Student: How does an antibody grip a site with so little side chain to hold? This one, on the ascorbate-specific IIB component of a Bacillaceae PTS system, centres on a stretch rich in glycine and serine.

Target: MNKKPEILMVCGAGLGSSFACEMNVEDVLKEQNMEAKLSHCDISTASSTPADVIVTGANFESQFKQYDIQIPIIYLQRMVDKNEIRDKLLPELEKL

Starting Fv: VH: QVQLQQSDAELVKPGASVKISCKASGYTFTSNYMHWAKQKPEQGLEWIGYIHPKNGNAKYNEKFKGKATLTADKSSSTAYMQLNSLTSEDSAVYFCKRSYPDHWGQGTTLTVSS VL: DIQMTQSPASLSVSVGETVTITCRASENVFEELAWYQQKQGKSPQLLVYAADVLFDGVPSRFSGSGSGTQYSLKINSLQSEDFGSYYCQHESHFPLTFGGGTRLEIK

In silico complex, binder last:
């Protein structure tokens, strides 16, 4: 059954960056008339949270390599940069 | 307009318990985490923990496990922190805060005095 | 626990000066670092999150920087309303520890 892609925004334990990123991703998806299931979590729960793609900051790359993550991970230089989100996320969503 | 209205100041005796409330309005209570912090006079801030109101899941600073219990009532959009076995070291101002966008309650002063 | 060492502990400066407050983490906090301002008798207010992202409505004279274990908050052209206490907090790992604070007083 075809369903909306599930996009997981991941940041540190405080969750502020992932909330901000989720809001920006929602804006980008609205611009493109796309639908997705958006969620967020901290990095320590990311490997146990179901998703089709993970969006996170490049500053977390070393931490993510400690986890055995098998789905695509999009590393953003700036989690608040809508242009970067558009440029990196939309192509990955097309592959799903 | 987002508001986090905390309960009034408390004066309690050592050994008692207190339950501090944080009533949320102006946003969807269950869509955001609620943090709690402690601030003693002339000292810094300490993070106590947070709770996700949607499911009641909480994370605690190990320093406050057994001291603090975080709960949330979805029907009243109110978060609670219970503090047990109070001592003078628990005298402080306590804040609730949602994760993002930033918004803090006004603080609740707790005085534990014999 | 990640310890946050904030300096200076207090500072007396004049209006119009540039102020830099620093925060050192005992471990890498991966730019998950926030700065708060707290005026006497008030709740803290967010200035900067994610090390260098200015929160909406905060004047542009505030800026954050840093990476790894070293972070700074800079206030250009200090205004009289900027005095108060400043705190860093990392948000990378549990528990979310705060720095010890910086009291900024106007000379």
């Amino acid at each position: 059954m075809n369903k909306k892609p599930e996009i997981l925004m991941v940041c540190g334990a405080g969750l502020g960056s992932s909330f901000a990123c989720e809001m920006n991703v929602e804006d980008v998806l609205k611009e493109q008339n796309m639908e997705a299931k958006l969620s967020h979590c901290d990095i320590s729960t990311a490997s146990s949270t179901p998703a089709d793609v993970i969006v996170t900051g490049a500053n977390f790359e070393s931490q993510f390599k400690q986890y055995d993550i098998q789905i695509p991970i999009i590393y953003l230089q700036r989690m608040v940069d809508k242009n970067e989100i558009r440029d990196k996320l939309l192509p990955e969503l097309e592959k799903l | 307009q987002v508001q986090l209205q905390q309960s009034d100041a408390e004066l309690v005796k050592p050994g008692a318990s207190v339950k501090i409330s944080c009533k949320a309005s102006g946003y969807t209570f269950t869509s955001n985490y609620m943090h709690w912090a402690k601030q003693k006079p002339e000292q810094g801030l300490e993070w106590i923990g947070y709770i996700h109101p949607k499911n009641g899941n909480a994370k605690y600073n190990e320093k406050f496990k057994g001291k603090a219990t975080l709960t949330a009532d979805k029907s009243s959009s109110t978060a609670y922190m219970q503090l047990n076995s109070l001592t003078s070291e628990d005298s402080a101002v306590y804040f609730c805060k949602r994760s993002y966008p930033d918004h803090w309650g006004q603080g609740t002063t707790l005085t534990v005095s014999s | 626990d990640i310890q946050m060492t904030q300096s200076p502990a207090s500072l007396s400066v004049s209006v119009g000066e540039t102020v830099t407050i620093t925060c050192r983490a005992s471990e890498n906090v991966f730019e998950e670092l926030a700065w708060y301002q707290q005026k006497q008798g008030k709740s803290p207010q967010l200035l900067v999150y994610a090390a260098d992202v200015l929160f909406d409505g905060v004047p542009s004279r505030f800026s954050g920087s840093g990476s790894g274990t070293q972070y700074s908050l800079k206030i250009n052209s200090l205004q009289s309303e900027d005095f108060g206490s400043y705190y860093c907090q990392h948000e990378s790992h549990f528990p979310l520890t705060f720095g010890g604070g910086t009291r900024l007083e106007i000379k």

Tutor: Such a surface offers backbone and hydroxyl groups, which need new hydrogen-bond partners when they lose water. Every structure and outcome here is predicted rather than measured. Numbering is sequential along each chain; binder residues carry VH or VL, and the rest are the target's.

Student: What about VH tyrosine 50 to proline with VH tyrosine 100 to leucine? The first grazes target Ala13 and Asp42, and the second rests on Gly16 and Phe19.

Tutor: The variant underperforms in silico. The proline has no lasting contact, and the leucine keeps Gly16 but leaves Phe19 to VH Pro101. Losing either aromatic ring could be responsible.

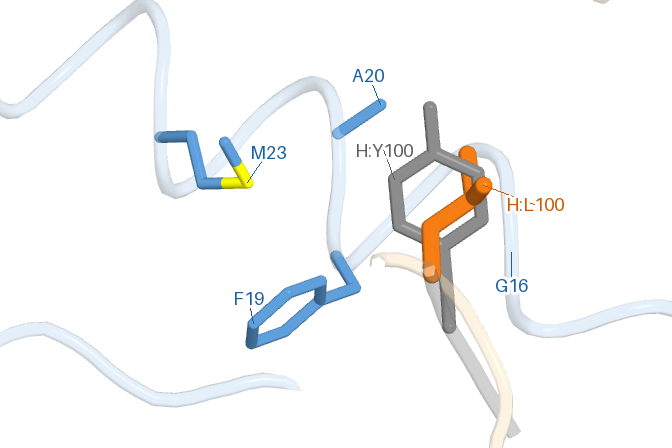
VH tyrosine 100 to leucine near Gly16 and Phe19, with the old side chain gray, the new orange and target residues blue. The close-ups each come from a single predicted structure, whose polar contacts are dashed; the description keeps to bonds found in a majority of the models.

Student: And VL glutamate 31 to histidine with VL valine 53 to tyrosine? The glutamate has no stable partner, while the valine touches Val80.

Tutor: The pair is predicted to be harmless but no better, so the parent stays. The histidine meets Arg78, and the tyrosine covers Val80 and hydrogen-bonds to its backbone. The added contacts bring no evident gain.

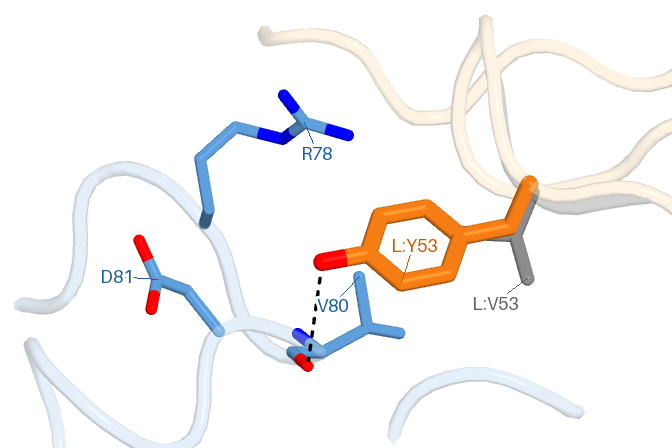
VL valine 53 to tyrosine beside target Arg78, Val80 and Asp81, with the parent overlaid on the new pose.

Student: Take VL glutamate 31 to serine and VL serine 92 to histidine. Neither original residue holds the target steadily.

Tutor: The modelled interaction gets weaker. The new serine skims Arg78 and the histidine reaches Phe60, but VL Glu32 loses its hydrogen bond to Ser17, which may outweigh the new packing.

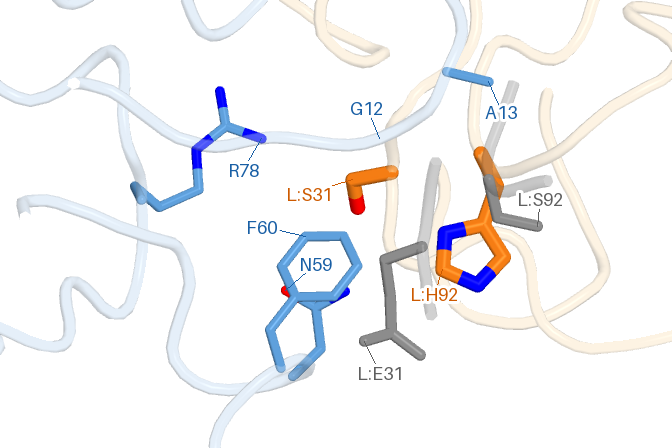
VL serine 92 to histidine and VL glutamate 31 to serine, with target Asn59, Phe60 and Arg78.

Student: What of VL phenylalanine 30 to leucine with VL glutamate 91 to isoleucine? The ring lies against Asn59, and the glutamate brushes Gly12, Ala13, Gly14 and Gly16.

Tutor: That is inferior by the score. The leucine contacts Asn59 and Phe60, adding a bond from its backbone to Asn59, while the isoleucine only grazes Ala13, Gly16 and Ser17. A hydrocarbon probably suits those polar groups poorly.

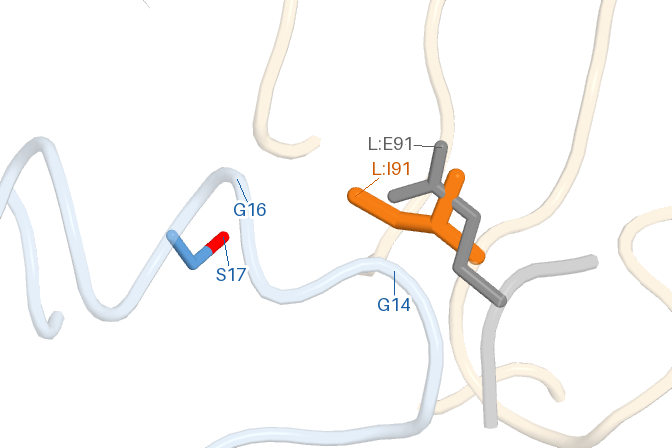
VL glutamate 91 to isoleucine near target Gly14, Gly16 and Ser17.

Student: How about VL aspartate 52 to histidine and VL valine 53 to serine? The aspartate forms a salt bridge with Arg78, and the valine sits on Val80.

Tutor: They are predicted to be very harmful. No reliable pose emerges, so new contacts are unknown. Removing a charge pair and a hydrophobic contact together plausibly unseats this loop.

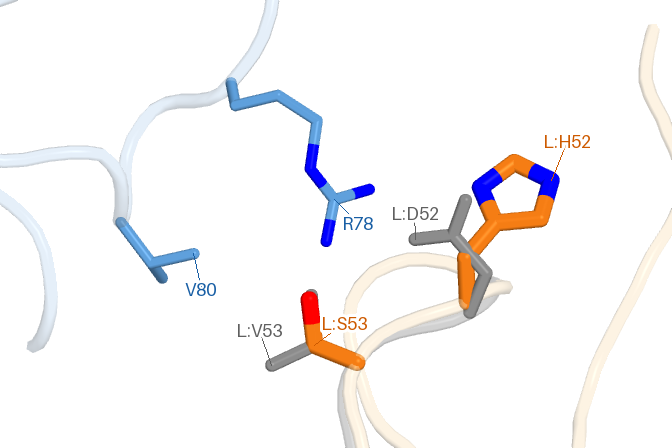
VL aspartate 52 to histidine and VL valine 53 to serine, overlaid on the parent's pose beside target Arg78 and Val80.

Student: Consider VH asparagine 32 to tyrosine with VH serine 99 to threonine. Both originals touch Phe19.

Tutor: This variant underperforms in silico. Neither replacement keeps a steady contact, perhaps because the extra bulk fits badly.

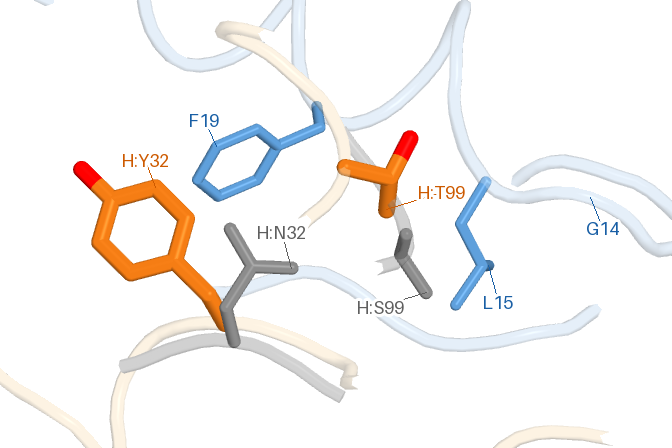
VH serine 99 to threonine and VH asparagine 32 to tyrosine, with target Gly14, Leu15 and Phe19.

Student: And VH tyrosine 50 to asparagine with VH tyrosine 100 to arginine, replacing the light touch on Ala13 and Asp42 and the ring on Gly16 and Phe19?

Tutor: By the score, it is inferior. The asparagine skims Ala13, and the arginine keeps both Gly16 and Phe19. Contacts don't explain the decline, though a charge may be unwelcome beside Phe19.

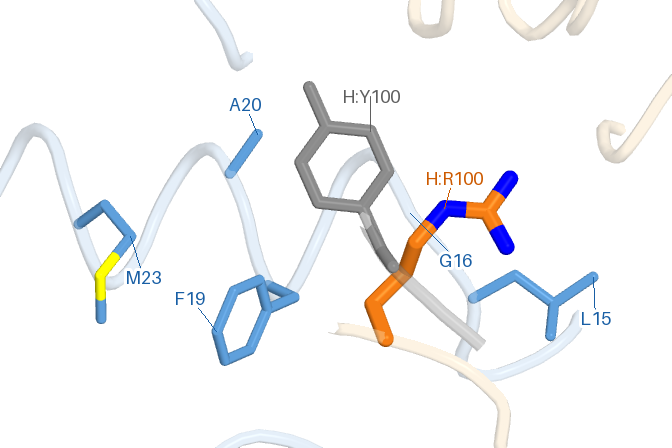
VH tyrosine 100 to arginine near target Leu15, Gly16 and Phe19.

Student: What about VH tyrosine 50 to alanine with VL glutamate 32 to glutamine? That tyrosine brushes Ala13 and Asp42, and the glutamate hydrogen-bonds to Ser17.

Tutor: The modelled interaction is about unchanged, and the parent stays. The alanine loses contact, while the glutamine touches Ser17 and Met79 and bonds to Asn59. Gains and losses may cancel.

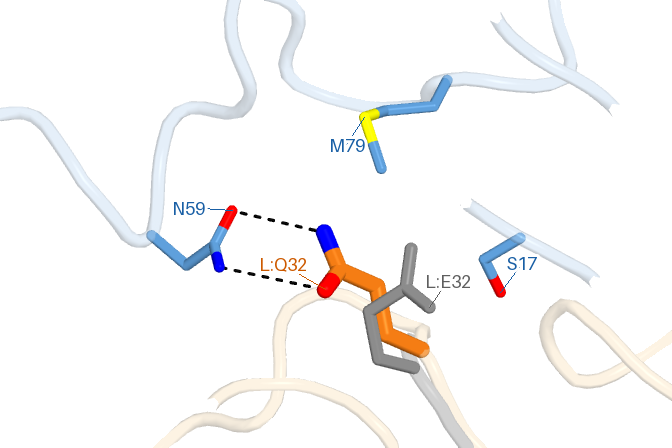
VL glutamate 32 to glutamine among target Ser17, Asn59 and Met79, with the parent overlaid on the new pose.

Student: Take VH tyrosine 100 to asparagine and VL aspartate 52 to glycine. The tyrosine covers Gly16 and Phe19, and the aspartate pairs with Arg78.

Tutor: The variant underperforms badly in silico, with no dependable pose. Losing aromatic packing and a salt bridge at once is the likely cause, but their shares can't be separated.

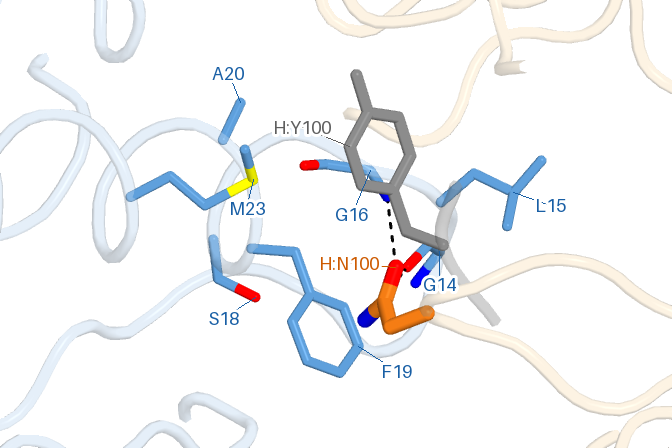
VH tyrosine 100 to asparagine near target Gly16, Ser18 and Phe19.

Student: What of VL phenylalanine 30 to tyrosine with VL glutamate 32 to arginine? The originals contact Asn59 and Ser17, respectively.

Tutor: The modelled interaction gets stronger, and this becomes the parent. The arginine hydrogen-bonds to Ser17, Ser18, Asn59 and the Cys11 backbone, and lies against Met79. The tyrosine adds Ala58, and VL Glu91 now bonds to the Ser17 backbone. Arginine's reach and hydrogen-bond donors probably suit this polar cluster, although neither mutation is isolated.

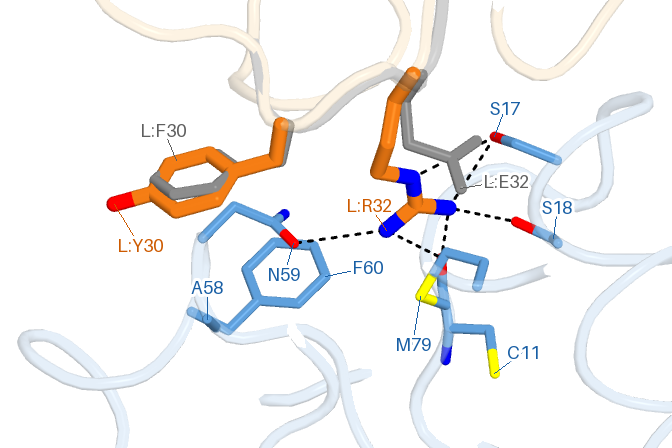
VL glutamate 32 to arginine and VL phenylalanine 30 to tyrosine near target Cys11, Ser17, Ser18 and Asn59, with the previous parent overlaid on the new pose.

Student: From there, VL glutamate 31 to glutamine with VL glutamate 91 to proline? The first now forms a salt bridge with Arg78, while the second touches Leu15 and bonds to Ser17's side chain and backbone.

Tutor: That is far inferior by the score, and no trustworthy pose remains. Proline can't supply those hydrogen bonds and may distort the loop, while glutamine gives up the charge.

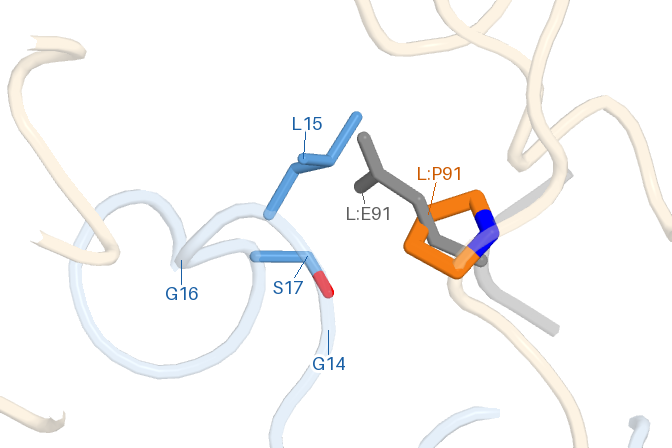
VL glutamate 91 to proline beside target Leu15, Gly16 and Ser17.

Student: And VL tyrosine 30 to phenylalanine with VL glutamine 89 to asparagine? The tyrosine rests on Ala58 and Asn59, and the glutamine just reaches Leu15.

Tutor: The pair is predicted to be harmful. Phenylalanine keeps both contacts, but the asparagine falls out of touch and VH Tyr33 loses Gly14. Shortening VL Gln89 might disturb nearby packing.

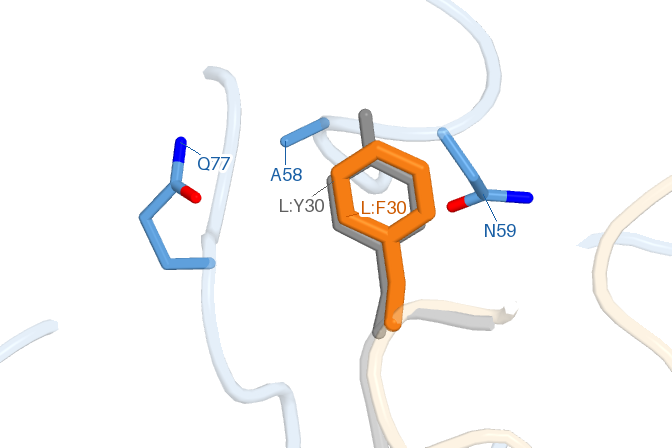
VL tyrosine 30 to phenylalanine near target Ala58, Asn59 and Gln77.

Student: How about VH tyrosine 100 to phenylalanine with VL serine 92 to isoleucine? The tyrosine lies on Gly16 and Phe19, and the serine's backbone bonds to Asn59.

Tutor: The modelled interaction gets weaker. The pose shifts, with phenylalanine keeping only Phe19 and isoleucine trading the Asn59 bond for contact with Phe60. VH Tyr33 leaves Ala13 and Gly14, and VH His35 loses its bond to the Ala13 backbone. Either mutation could drive the shift.

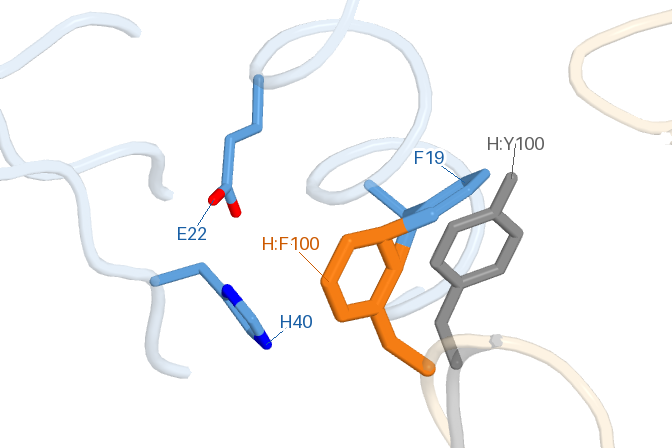
VH tyrosine 100 to phenylalanine near target Phe19, Glu22 and His40, with the parent overlaid on the new pose.

Student: Consider VL tyrosine 30 to phenylalanine with VL glutamate 31 to histidine. The tyrosine contacts Ala58 and Asn59, and the glutamate pairs with Arg78.

Tutor: This outperforms the parent in silico and replaces it. The ring's contacts persist, and histidine leans on Arg78 without the salt bridge. The backbone of VL Ala50 gains a bond to Arg78, and VL Glu91 gains one to Ser18, which may explain the improvement. The same histidine brings no gain in the earlier variant, so context probably matters.

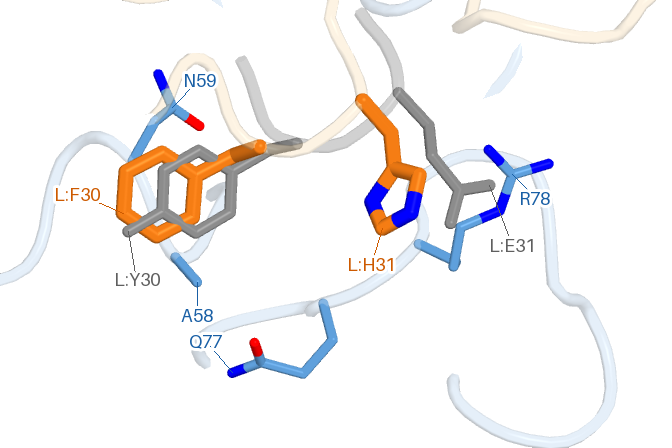
VL tyrosine 30 to phenylalanine and VL glutamate 31 to histidine, with target Ala58, Asn59 and Arg78.

Student: What about VH serine 99 to leucine with VL glutamate 91 to aspartate? The serine bonds to the Gly14 backbone, and the glutamate touches Leu15 and bonds to Ser17 and Ser18.

Tutor: The modelled interaction gets much weaker. Leucine contacts Gly14, Leu15 and Phe19, and aspartate keeps Leu15, but all those hydrogen bonds vanish. Aspartate has the same charge yet seems too short.

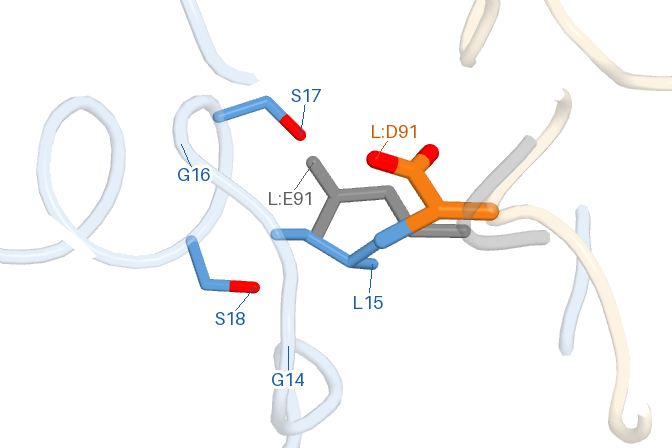
VL glutamate 91 to aspartate beside target Leu15, Ser17 and Ser18.

Student: And VH tyrosine 100 to isoleucine with VL glutamate 91 to asparagine? The tyrosine covers Leu15, Gly16 and Phe19, and the glutamate holds Ser17 and Ser18.

Tutor: They are predicted to be very harmful. Isoleucine keeps the ring's partners, while asparagine touches Gly14 and retains only the Ser17 side-chain bond. VH Ser99 lets go of Gly14, and VL Arg32 of Ser18, suggesting that these bonds depend on one another.

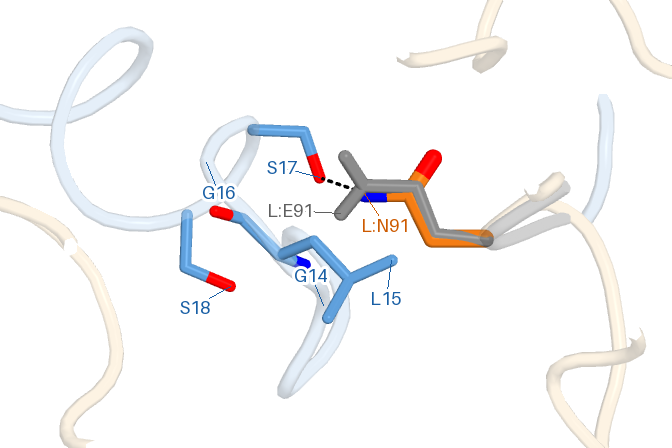
VL glutamate 91 to asparagine beside target Gly14, Ser17 and Ser18.

Student: Which design is best overall?

Tutor: The one carrying VL glutamate 31 to histidine and VL glutamate 32 to arginine, with VL Phe30 restored. It is far superior to the start by the score, and its interface is confidently predicted.

Final Fv: VH: QVQLQQSDAELVKPGASVKISCKASGYTFTSNYMHWAKQKPEQGLEWIGYIHPKNGNAKYNEKFKGKATLTADKSSSTAYMQLNSLTSEDSAVYFCKRSYPDHWGQGTTLTVSS VL: DIQMTQSPASLSVSVGETVTITCRASENVFHRLAWYQQKQGKSPQLLVYAADVLFDGVPSRFSGSGSGTQYSLKINSLQSEDFGSYYCQHESHFPLTFGGGTRLEIK

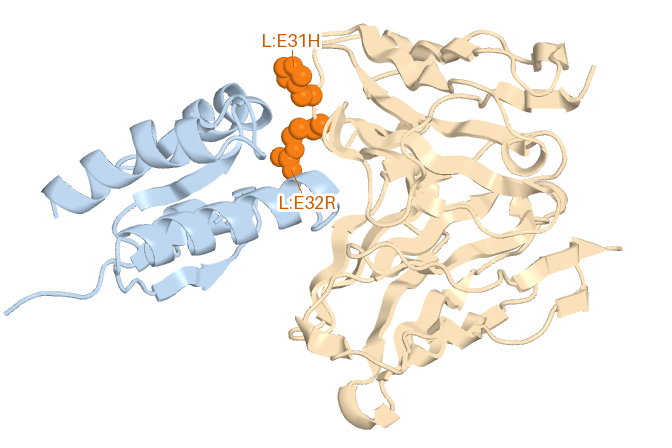
The final complex, with the target pale blue, the binder pale orange and side chains that differ from the start as orange spheres.

Student: So what does this target want from a binder?

Tutor: The predictions favor long polar side chains at the centre: VL Arg32 and VL Glu91 bonding to Ser17 and Ser18, with VH His35 and the small VH Ser99 bonding to the backbone of Ala13 and Gly14. Around them, they favor VH Tyr100 over Gly16 and Phe19, an aromatic ring at VL position 30 against Ala58 and Asn59, and VL His31 and the acidic VL Asp52 at Arg78.

Because the mutations come in pairs, individual preferences remain inferences. Still, the predictions argue against shortening VL Glu91 or making it nonpolar, removing the charge of VL Asp52, replacing VH Tyr100, or enlarging VH Ser99 or VL Ser92. In these models, extra packing does not make up for losing the central hydrogen bonds.